# A minibinder for a cysteine-bearing surface of a HigA antitoxin

A cysteine sat at one end of the binding site, among leucine, alanine and methionine side chains. From there a largely nonpolar strip ran along a helix to an arginine and a glutamine. This surface belonged to a HigA family addiction module antitoxin from an unclassified Caudoviricetes virus, and a 74-residue minibinder covered it with its first two helices. All structures and outcomes here were computed, and none has been checked by experiment.

Target sequence, possibly one domain of the protein: MEIKHAGQLLKEKCEELKISGYSLAKDIGVSNSTITRLFNLETKMTCELALKLESCQKLKLKANTWMKYQVNYDIYCLREVQVKNTNKNN

Starting binder: SDEENMAIISFVAKKGIEQLRKLRRAGTSPETIEDLKEVFIGAMEENIESPETFKLAERQKAELLAALEAIKAQ

Predicted starting complex, target first:
């Protein structure tokens, strides 16, 4: 499976479907800043948000898919920290 | 490497339990909770090395199994 922060996946899906972050936020009942921070990878996908995204008929992805991406990304990041900052962040 | 796997599995279990408890308190259906629980369980199992090579000490194996049972009980 491709290593990707769930916020990056969401951003790519919105671009493919021509859904603005503003429109998505209104559709699932969250603030614009919630979506913006997730697009910018400043926050992590949560189960609560993943369930709200699952209710969006346009995205057609289940909450467990969003969480699988986020958990795998978090594991990747933990392994990089344990390698003790070997300059892999480019 | 064994200590790294322990840290990763403990992290996944801790984050999974926190989020699953929050969903339960919010009234999320048990079916939905089980579907999401399987994400965390799957990630933990992928990071547990096969016992046929016994790369983990018995204490480490017991800790991994306890973490797995804790999230399954959610």
């Amino acid at each position: 499976m491709e290593i990707k922060h769930a916020g990056q996946l969401l951003k790519e899906k919105c671009e493919e479907l021509k859904i603005s972050g503003y429109s998505l936020a209104k559709d699932i009942g969250v603030s614009n800043s919630t979506i913006t921070r997730l697009f910018n990878l400043e926050t992590k996908m949560t189960c609560e948000l993943a369930l709200k995204l699952e209710s969006c008929q346009k995205l057609k992805l289940k909450a467990n898919t969003w969480m699988k991406y986020q958990v795998n990304y978090d594991i990747y990041c933990l392994r990089e920290v344990q390698v003790k900052n070997t300059n892999k962040n480019n | 490497s064994d200590e790294e796997n322990m840290a990763i599995i403990s992290f996944v279990a801790k984050k999974g339990i926190e989020q699953l408890r929050k969903l339960r308190r919010a009234g999320t259906s048990p079916e939905t909770i089980e579907d999401l629980k399987e994400v965390f369980i799957g990630a933990m199992e992928e990071n547990i090395e096969s016992p046929e090579t016994f790369k983990l000490a018995e204490r480490q194996k017991a800790e991994l199994l306890a973490a797995l049972e804790a999230i399954k009980a959610q």

Every change was made in the binder. Each mutant was built from the running best, initially the starting design, and compared with it.

## Around the target's cysteine

The first mutant combined V12D and Q19Y. Val12 had rested against the target's Ile75, while Gln19 lay against the target's Thr46 and Cys47 and hydrogen-bonded to the cysteine's backbone. The pair was predicted to be severely damaging, and no reliable binding arrangement emerged. A charge against isoleucine or a bulky ring in place of the amide could each have been responsible.

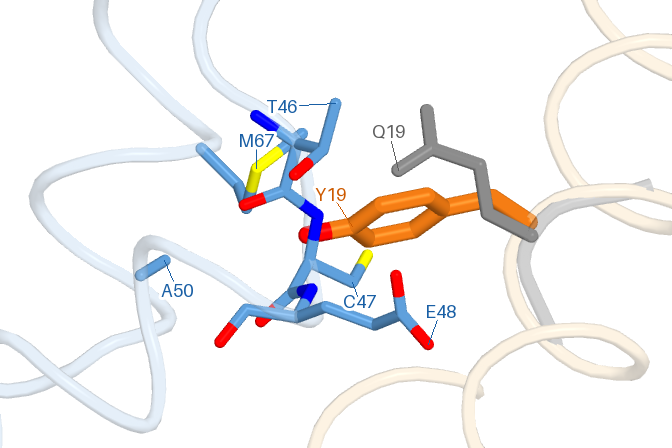
Q19Y overlaid on the earlier design's pose near the target's Thr46 and Cys47, with the old side chain gray, the new one orange and target residues blue. Each close-up shows one of several predicted models, with close polar atoms joined by dashes; the text goes by what most predictions agree on, which may be fewer bonds.

Next came F11H, Q19R and K22V. Phe11 had covered the target's Asp74 and Leu78, Gln19 made the backbone hydrogen bond, and Lys22 had no lasting partner. This mutant ranked worse. His11 retained only Leu78, Arg19 touched Cys47 without the hydrogen bond, and Val22 grazed the target's Glu48. Reduced coverage and the missing bond were both plausible causes.

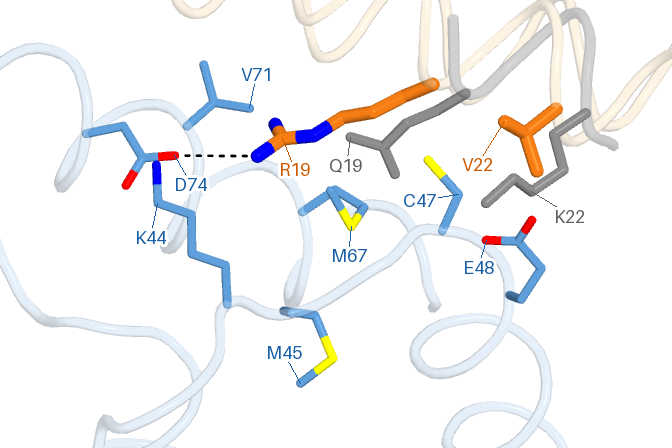
Q19R and K22V, with target residues including Cys47 and Glu48.

N5D altered an asparagine that skimmed the target's Arg79. It came with L36A, at a leucine nestled among the target's Cys47, Leu51, Ala63, Asn64 and Met67. The combination was predicted to be damaging. Asp5 formed a salt bridge with Arg79, but Ala36 scarcely reached Cys47 and Leu51, and the binder shifted, losing contacts along helix 1. Emptying the pocket probably cost more than the salt bridge returned.

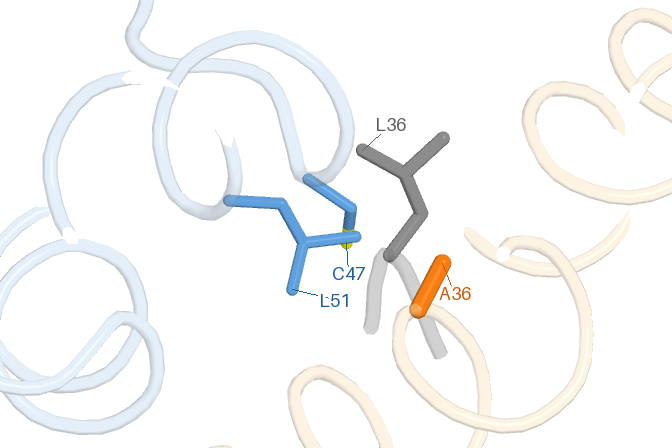
L36A beside the target's Cys47 and Leu51, with the old binder overlaid on the new pose.

Q19I replaced the amide bonded to the target's Cys47, and A43Y enlarged an alanine at the fringe of the target's Val71 and Ile75. The mutant ranked far worse and could not be docked with confidence. Isoleucine has no side-chain hydrogen-bond donor, and tyrosine may have been too large for the gap between the proteins.

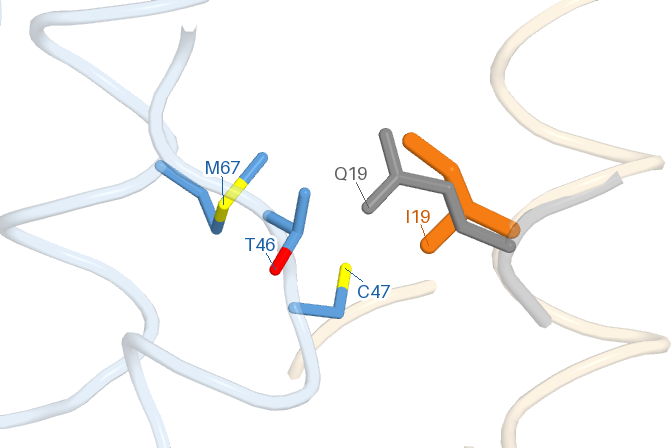
Q19I overlaid on the earlier design's pose, near the target's Thr46, Cys47 and Met67.

Another mutant paired A7I, at a residue just touching the target's Gln82, with L36V in the pocket beside the cysteine. The prediction was strongly damaging. Ile7 remained peripheral, and Val36 kept only the target's Cys47. Valine is shorter than leucine and less suited to a helix, but the contacts did not explain why this mutant fared even worse than the one with alanine.

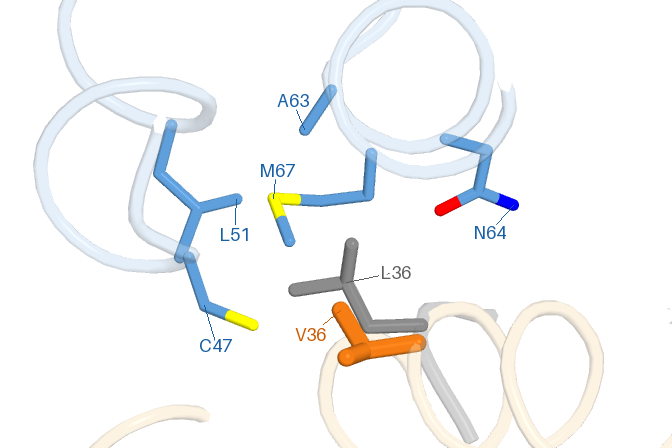
L36V among the target's Cys47, Leu51, Ala63, Asn64 and Met67.

## The polar rim and the cysteine backbone

E4T shortened a glutamate lying against the target's Gln82, while K22E reversed the charge of an unpartnered lysine. Together they were predicted to be tolerated. Thr4 still met Gln82, Glu22 found no partner, and the binder's Leu23 lost touch with the target's Glu48. These edge positions appeared to allow some latitude.

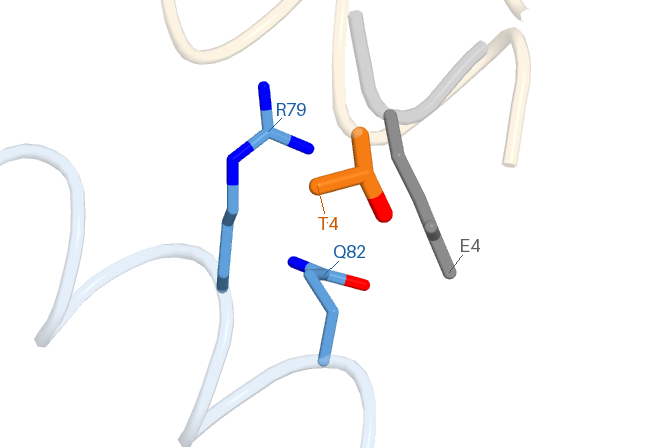
E4T near the target's Arg79 and Gln82.

D35E, E46M and N47Q all lay in the binder's helix 2. Asp35 had brushed the target's Asn64, Glu46 had no regular contact, and Asn47 hydrogen-bonded to the target's Arg79. The ranking hardly moved. Gln47 preserved the bond, Met46 stayed uninvolved, and Glu35 formed a salt bridge with the target's Lys62. Exposed salt bridges compete with water, which may explain the lack of gain.

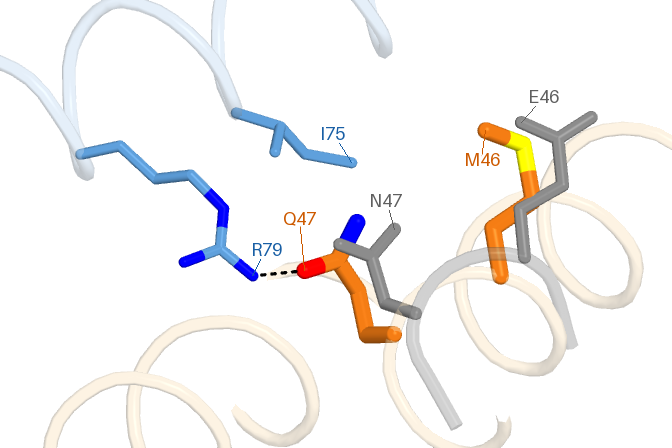
N47Q and E46M, with the target's Ile75 and Arg79.

Q19N shortened the amide bonded to the target's Cys47, and D35S replaced the aspartate at the edge of the target's Asn64. This pair was predicted to be advantageous and became the running best. Asn19 gave up the target's Thr46 but kept both its cysteine contact and the backbone bond, while Ser35 hydrogen-bonded to Asn64. Short polar side chains lose little freedom on bonding, which may have helped at either site. In this design the binder's Glu4 also formed a salt bridge with the target's Arg79, and its Asn5 a hydrogen bond.

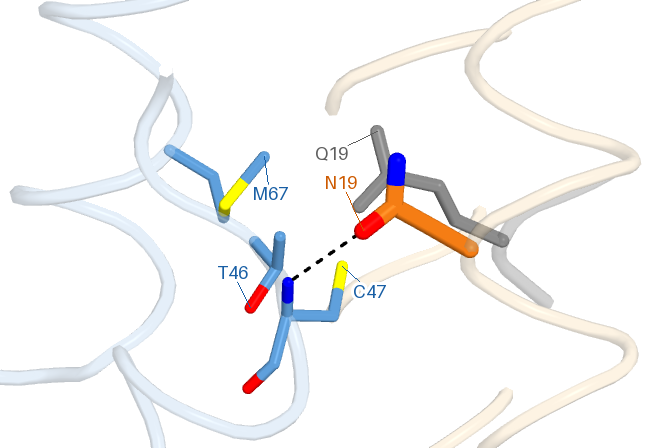
Q19N beside the target's Thr46, Cys47 and Met67.

On this background, K22E was combined with R59E in helix 3. Neither original residue had held on to the target. The mutant ranked worse. Glu59 made no lasting contact, but Glu22 now lay close to the target's Glu48, suggesting repulsion. The earlier, tolerated K22E mutant had not shown that close approach, so any penalty probably depended on context, and R59E may have contributed.

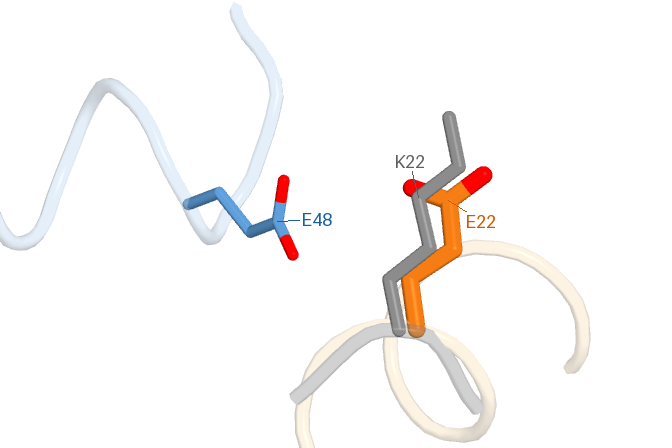
K22E and the target's Glu48.

## The nonpolar strip and its pocket

F11M, N19Q and A43F changed the ring over the target's Asp74 and Leu78, the amide at its Cys47, and the alanine near its Val71 and Ile75. The set was predicted to be highly damaging. Phe43 settled against Val71 and Ile75, Gln19 kept the backbone bond, and the binder's Lys22 paired with the target's Glu48. However, Met11 touched only Leu78, and the binder's Glu4 lost its salt bridge. The added contacts may have come at the price of a poorer overall fit.

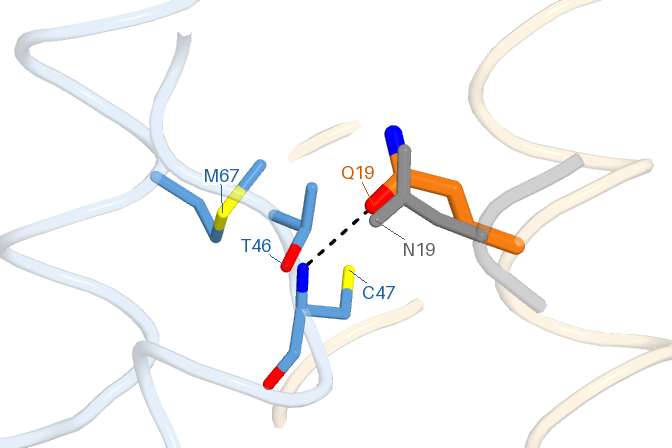
N19Q near the target's Thr46, Cys47 and Met67.

The next mutant carried E4N, L36M and F40W. Glu4 had engaged the target's Arg79 and Gln82, Leu36 filled the pocket, and Phe40 lay against the target's Cys47, Met67 and Val71. It ranked worse. Trp40 kept the same partners, but Asn4 lost Arg79 and Met36 lost the target's Leu51. The binder's Asn19 also lost its backbone bond, and its Leu23 left the target's Glu48 and Leu51. The reshaped core may have pushed helix 1 out of place.

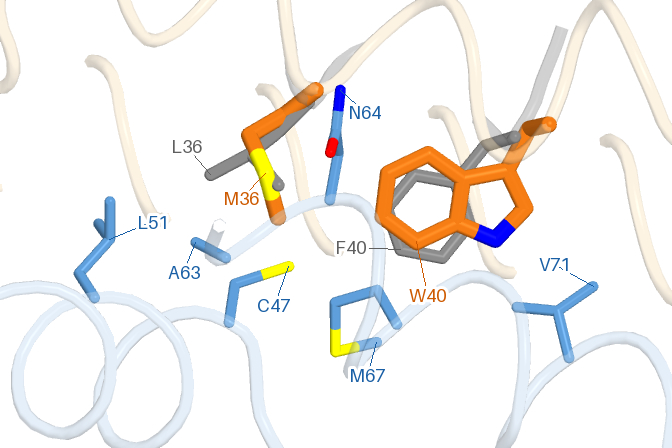
L36M and F40W, with the target's Cys47, Leu51, Ala63, Asn64, Met67 and Val71.

L36M was then combined with L23V and V39K. Beside the pocket leucine, Leu23 had covered the target's Cys47, Glu48 and Leu51, and Val39 its Asn64, Met67 and Lys68. These changes were predicted to be very damaging, and no dependable complex resulted. A lysine facing Lys68 could have been repelled, and the other two changes could have loosened the packing.

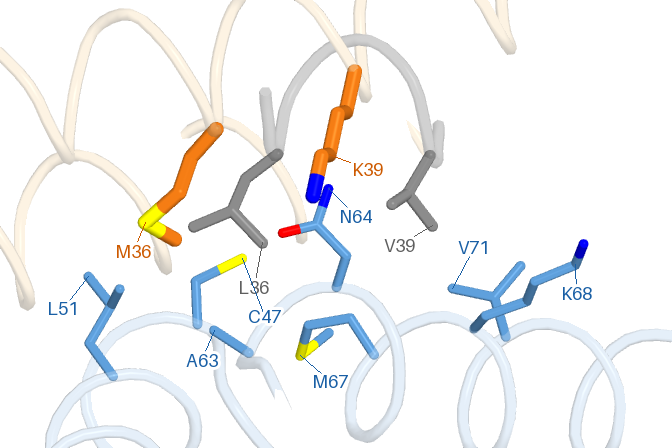
L36M and V39K overlaid on the earlier design's pose, with target residues including Cys47, Met67 and Lys68.

A7L enlarged the alanine near the target's Gln82, and I8D replaced an isoleucine seated against the target's Ile75, Leu78 and Arg79. The ranking fell sharply. Leu7 made a backbone hydrogen bond with Gln82, but Asp8 only grazed Leu78. The binder moved, and its Glu4 and Asn5 lost their bonds to Arg79. A charge on this nonpolar patch was the likeliest cause.

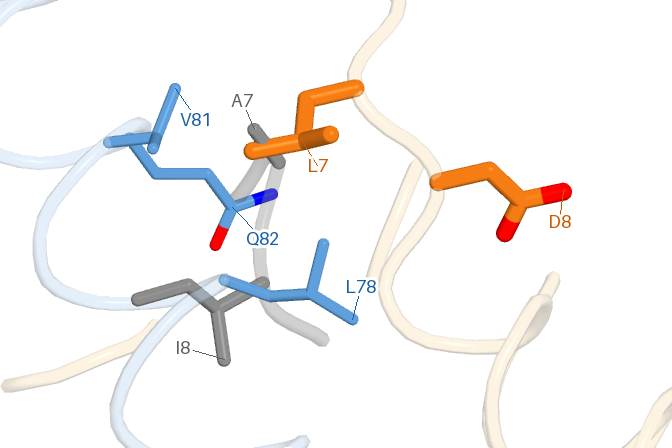
I8D and A7L near the target's Leu78, Val81 and Gln82, with the old binder overlaid on the new pose.

E4L, L23A and F40W altered the glutamate paired with the target's Arg79 and the leucine and phenylalanine flanking its Cys47. The mutant ranked worse. Leu4 touched Arg79 without a salt bridge, Ala23 made only faint contact with the target's Cys47 and Glu48, and Trp40 again found no additional partner. The binder's Ile8 also slipped off the target's Leu78 and Arg79. Small gains elsewhere apparently failed to offset weakening at both ends.

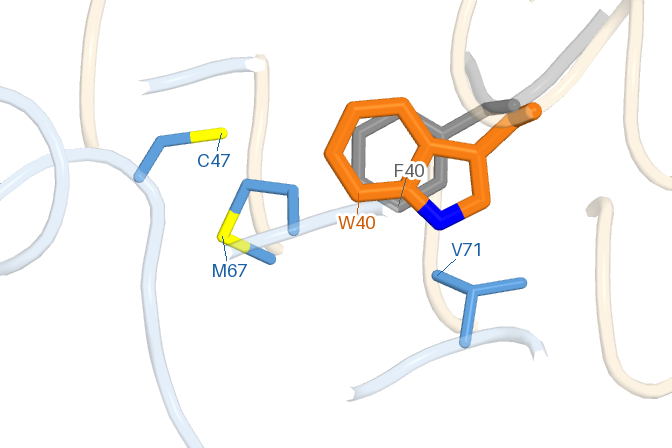
F40W with the target's Cys47, Met67 and Val71.

## The aromatic positions

F11Y added a hydroxyl to the ring over the target's Asp74 and Leu78, and N19Q lengthened the amide bonded to its Cys47. The pair was predicted to be damaging. Tyr11 kept both contacts and hydrogen-bonded to Asp74, while Gln19 retained the backbone bond. As in the previous N19Q mutant, however, the binder's Glu4 lost its salt bridge to the target's Arg79. The longer amide may have altered how helix 1 sat.

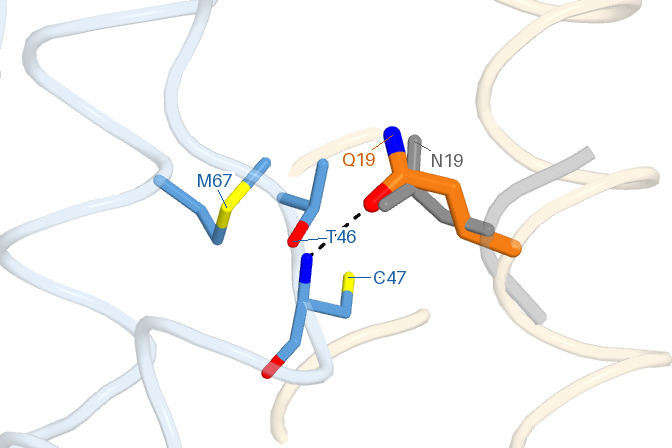
N19Q beside the target's Thr46, Cys47 and Met67.

F11Y was also tried with R24Q and N47Q. Phe11 had covered the target's Asp74 and Leu78, Arg24 had no consistent partner, and the binder's Asn47 bonded to the target's Arg79. This mutant ranked better and became the running best. Tyr11 again hydrogen-bonded to Asp74, Gln47 kept Arg79, and Gln24 stayed uninvolved, although the binder's Leu36 lost the target's Met67. A hydroxyl suits a carboxylate partner, so the tyrosine plausibly helped. The contrast with the preceding mutant favored keeping Asn19, though neither isolated a single change.

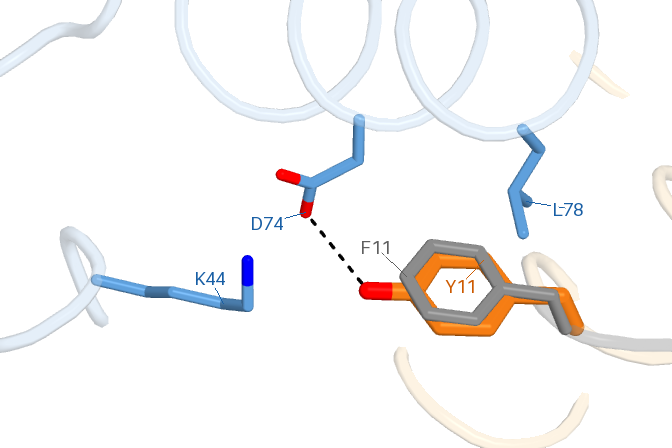
F11Y with the target's Lys44, Asp74 and Leu78.

Y11E, L36M and F40L replaced the tyrosine bonded to the target's Asp74, the pocket leucine, and the phenylalanine against the target's Cys47 and Val71. The mutant ranked far worse and had no trustworthy placement. Glutamate would have faced the like charge of Asp74, and losing both rings probably removed much nonpolar contact.

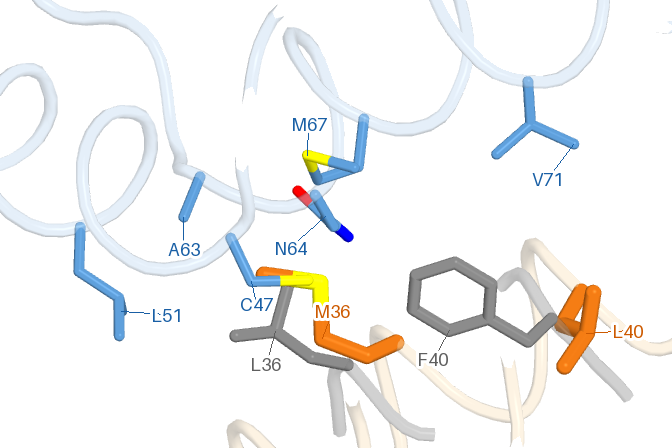
L36M and F40L overlaid on the earlier design's pose, with target residues including Cys47, Leu51 and Val71.

## What the target asked of a binder

The best design overall carried Q19N and D35S, followed by F11Y, R24Q and N47Q. It ranked far better than the start, and its interface was predicted with confidence.

Final binder: SDEENMAIISYVAKKGIENLRKLQRAGTSPETIESLKEVFIGAMEEQIESPETFKLAERQKAELLAALEAIKAQ

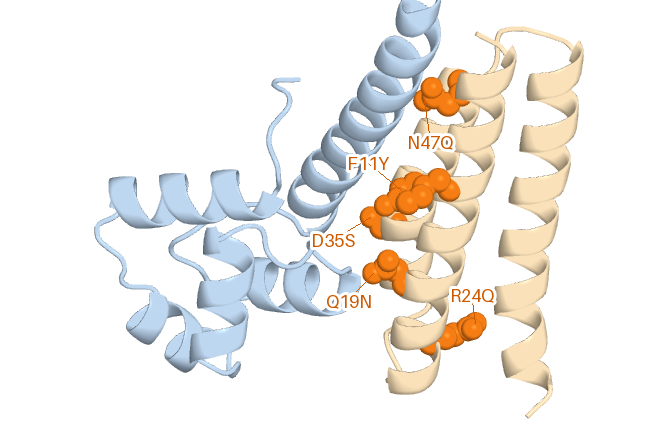
The final complex, with the target pale blue, the binder pale orange and side chains that differ from the start shown as orange spheres.

Because changes always came in groups, the preferences at single positions remained inferences. The predictions favored a nonpolar core, with the binder's Leu23, Leu36, Val39 and Phe40 covering the surface around the target's Cys47, Leu51, Met67 and Val71. Every mutant that replaced Leu36 ranked worse. Farther along, the binder's Ile8 and Val12 suited the target's Ile75, and its Tyr11 both covered the target's Leu78 and bonded to Asp74.

Around this core, the predictions favored short polar groups: the binder's Asn19 for the target's Cys47 backbone and its Ser35 for the target's Asn64. The binder's Glu4, Asn5 and Gln47 supplied partners for the target's Arg79, with some latitude at positions 4 and 47.

The predictions disfavored charges at binder positions 8, 12 and 39, smaller side chains at 23 and 36, and large rings at 43. They also argued against replacing the amide at 19, dropping the six-membered ring at 11, or placing an acid close to the target's Glu48 or Asp74.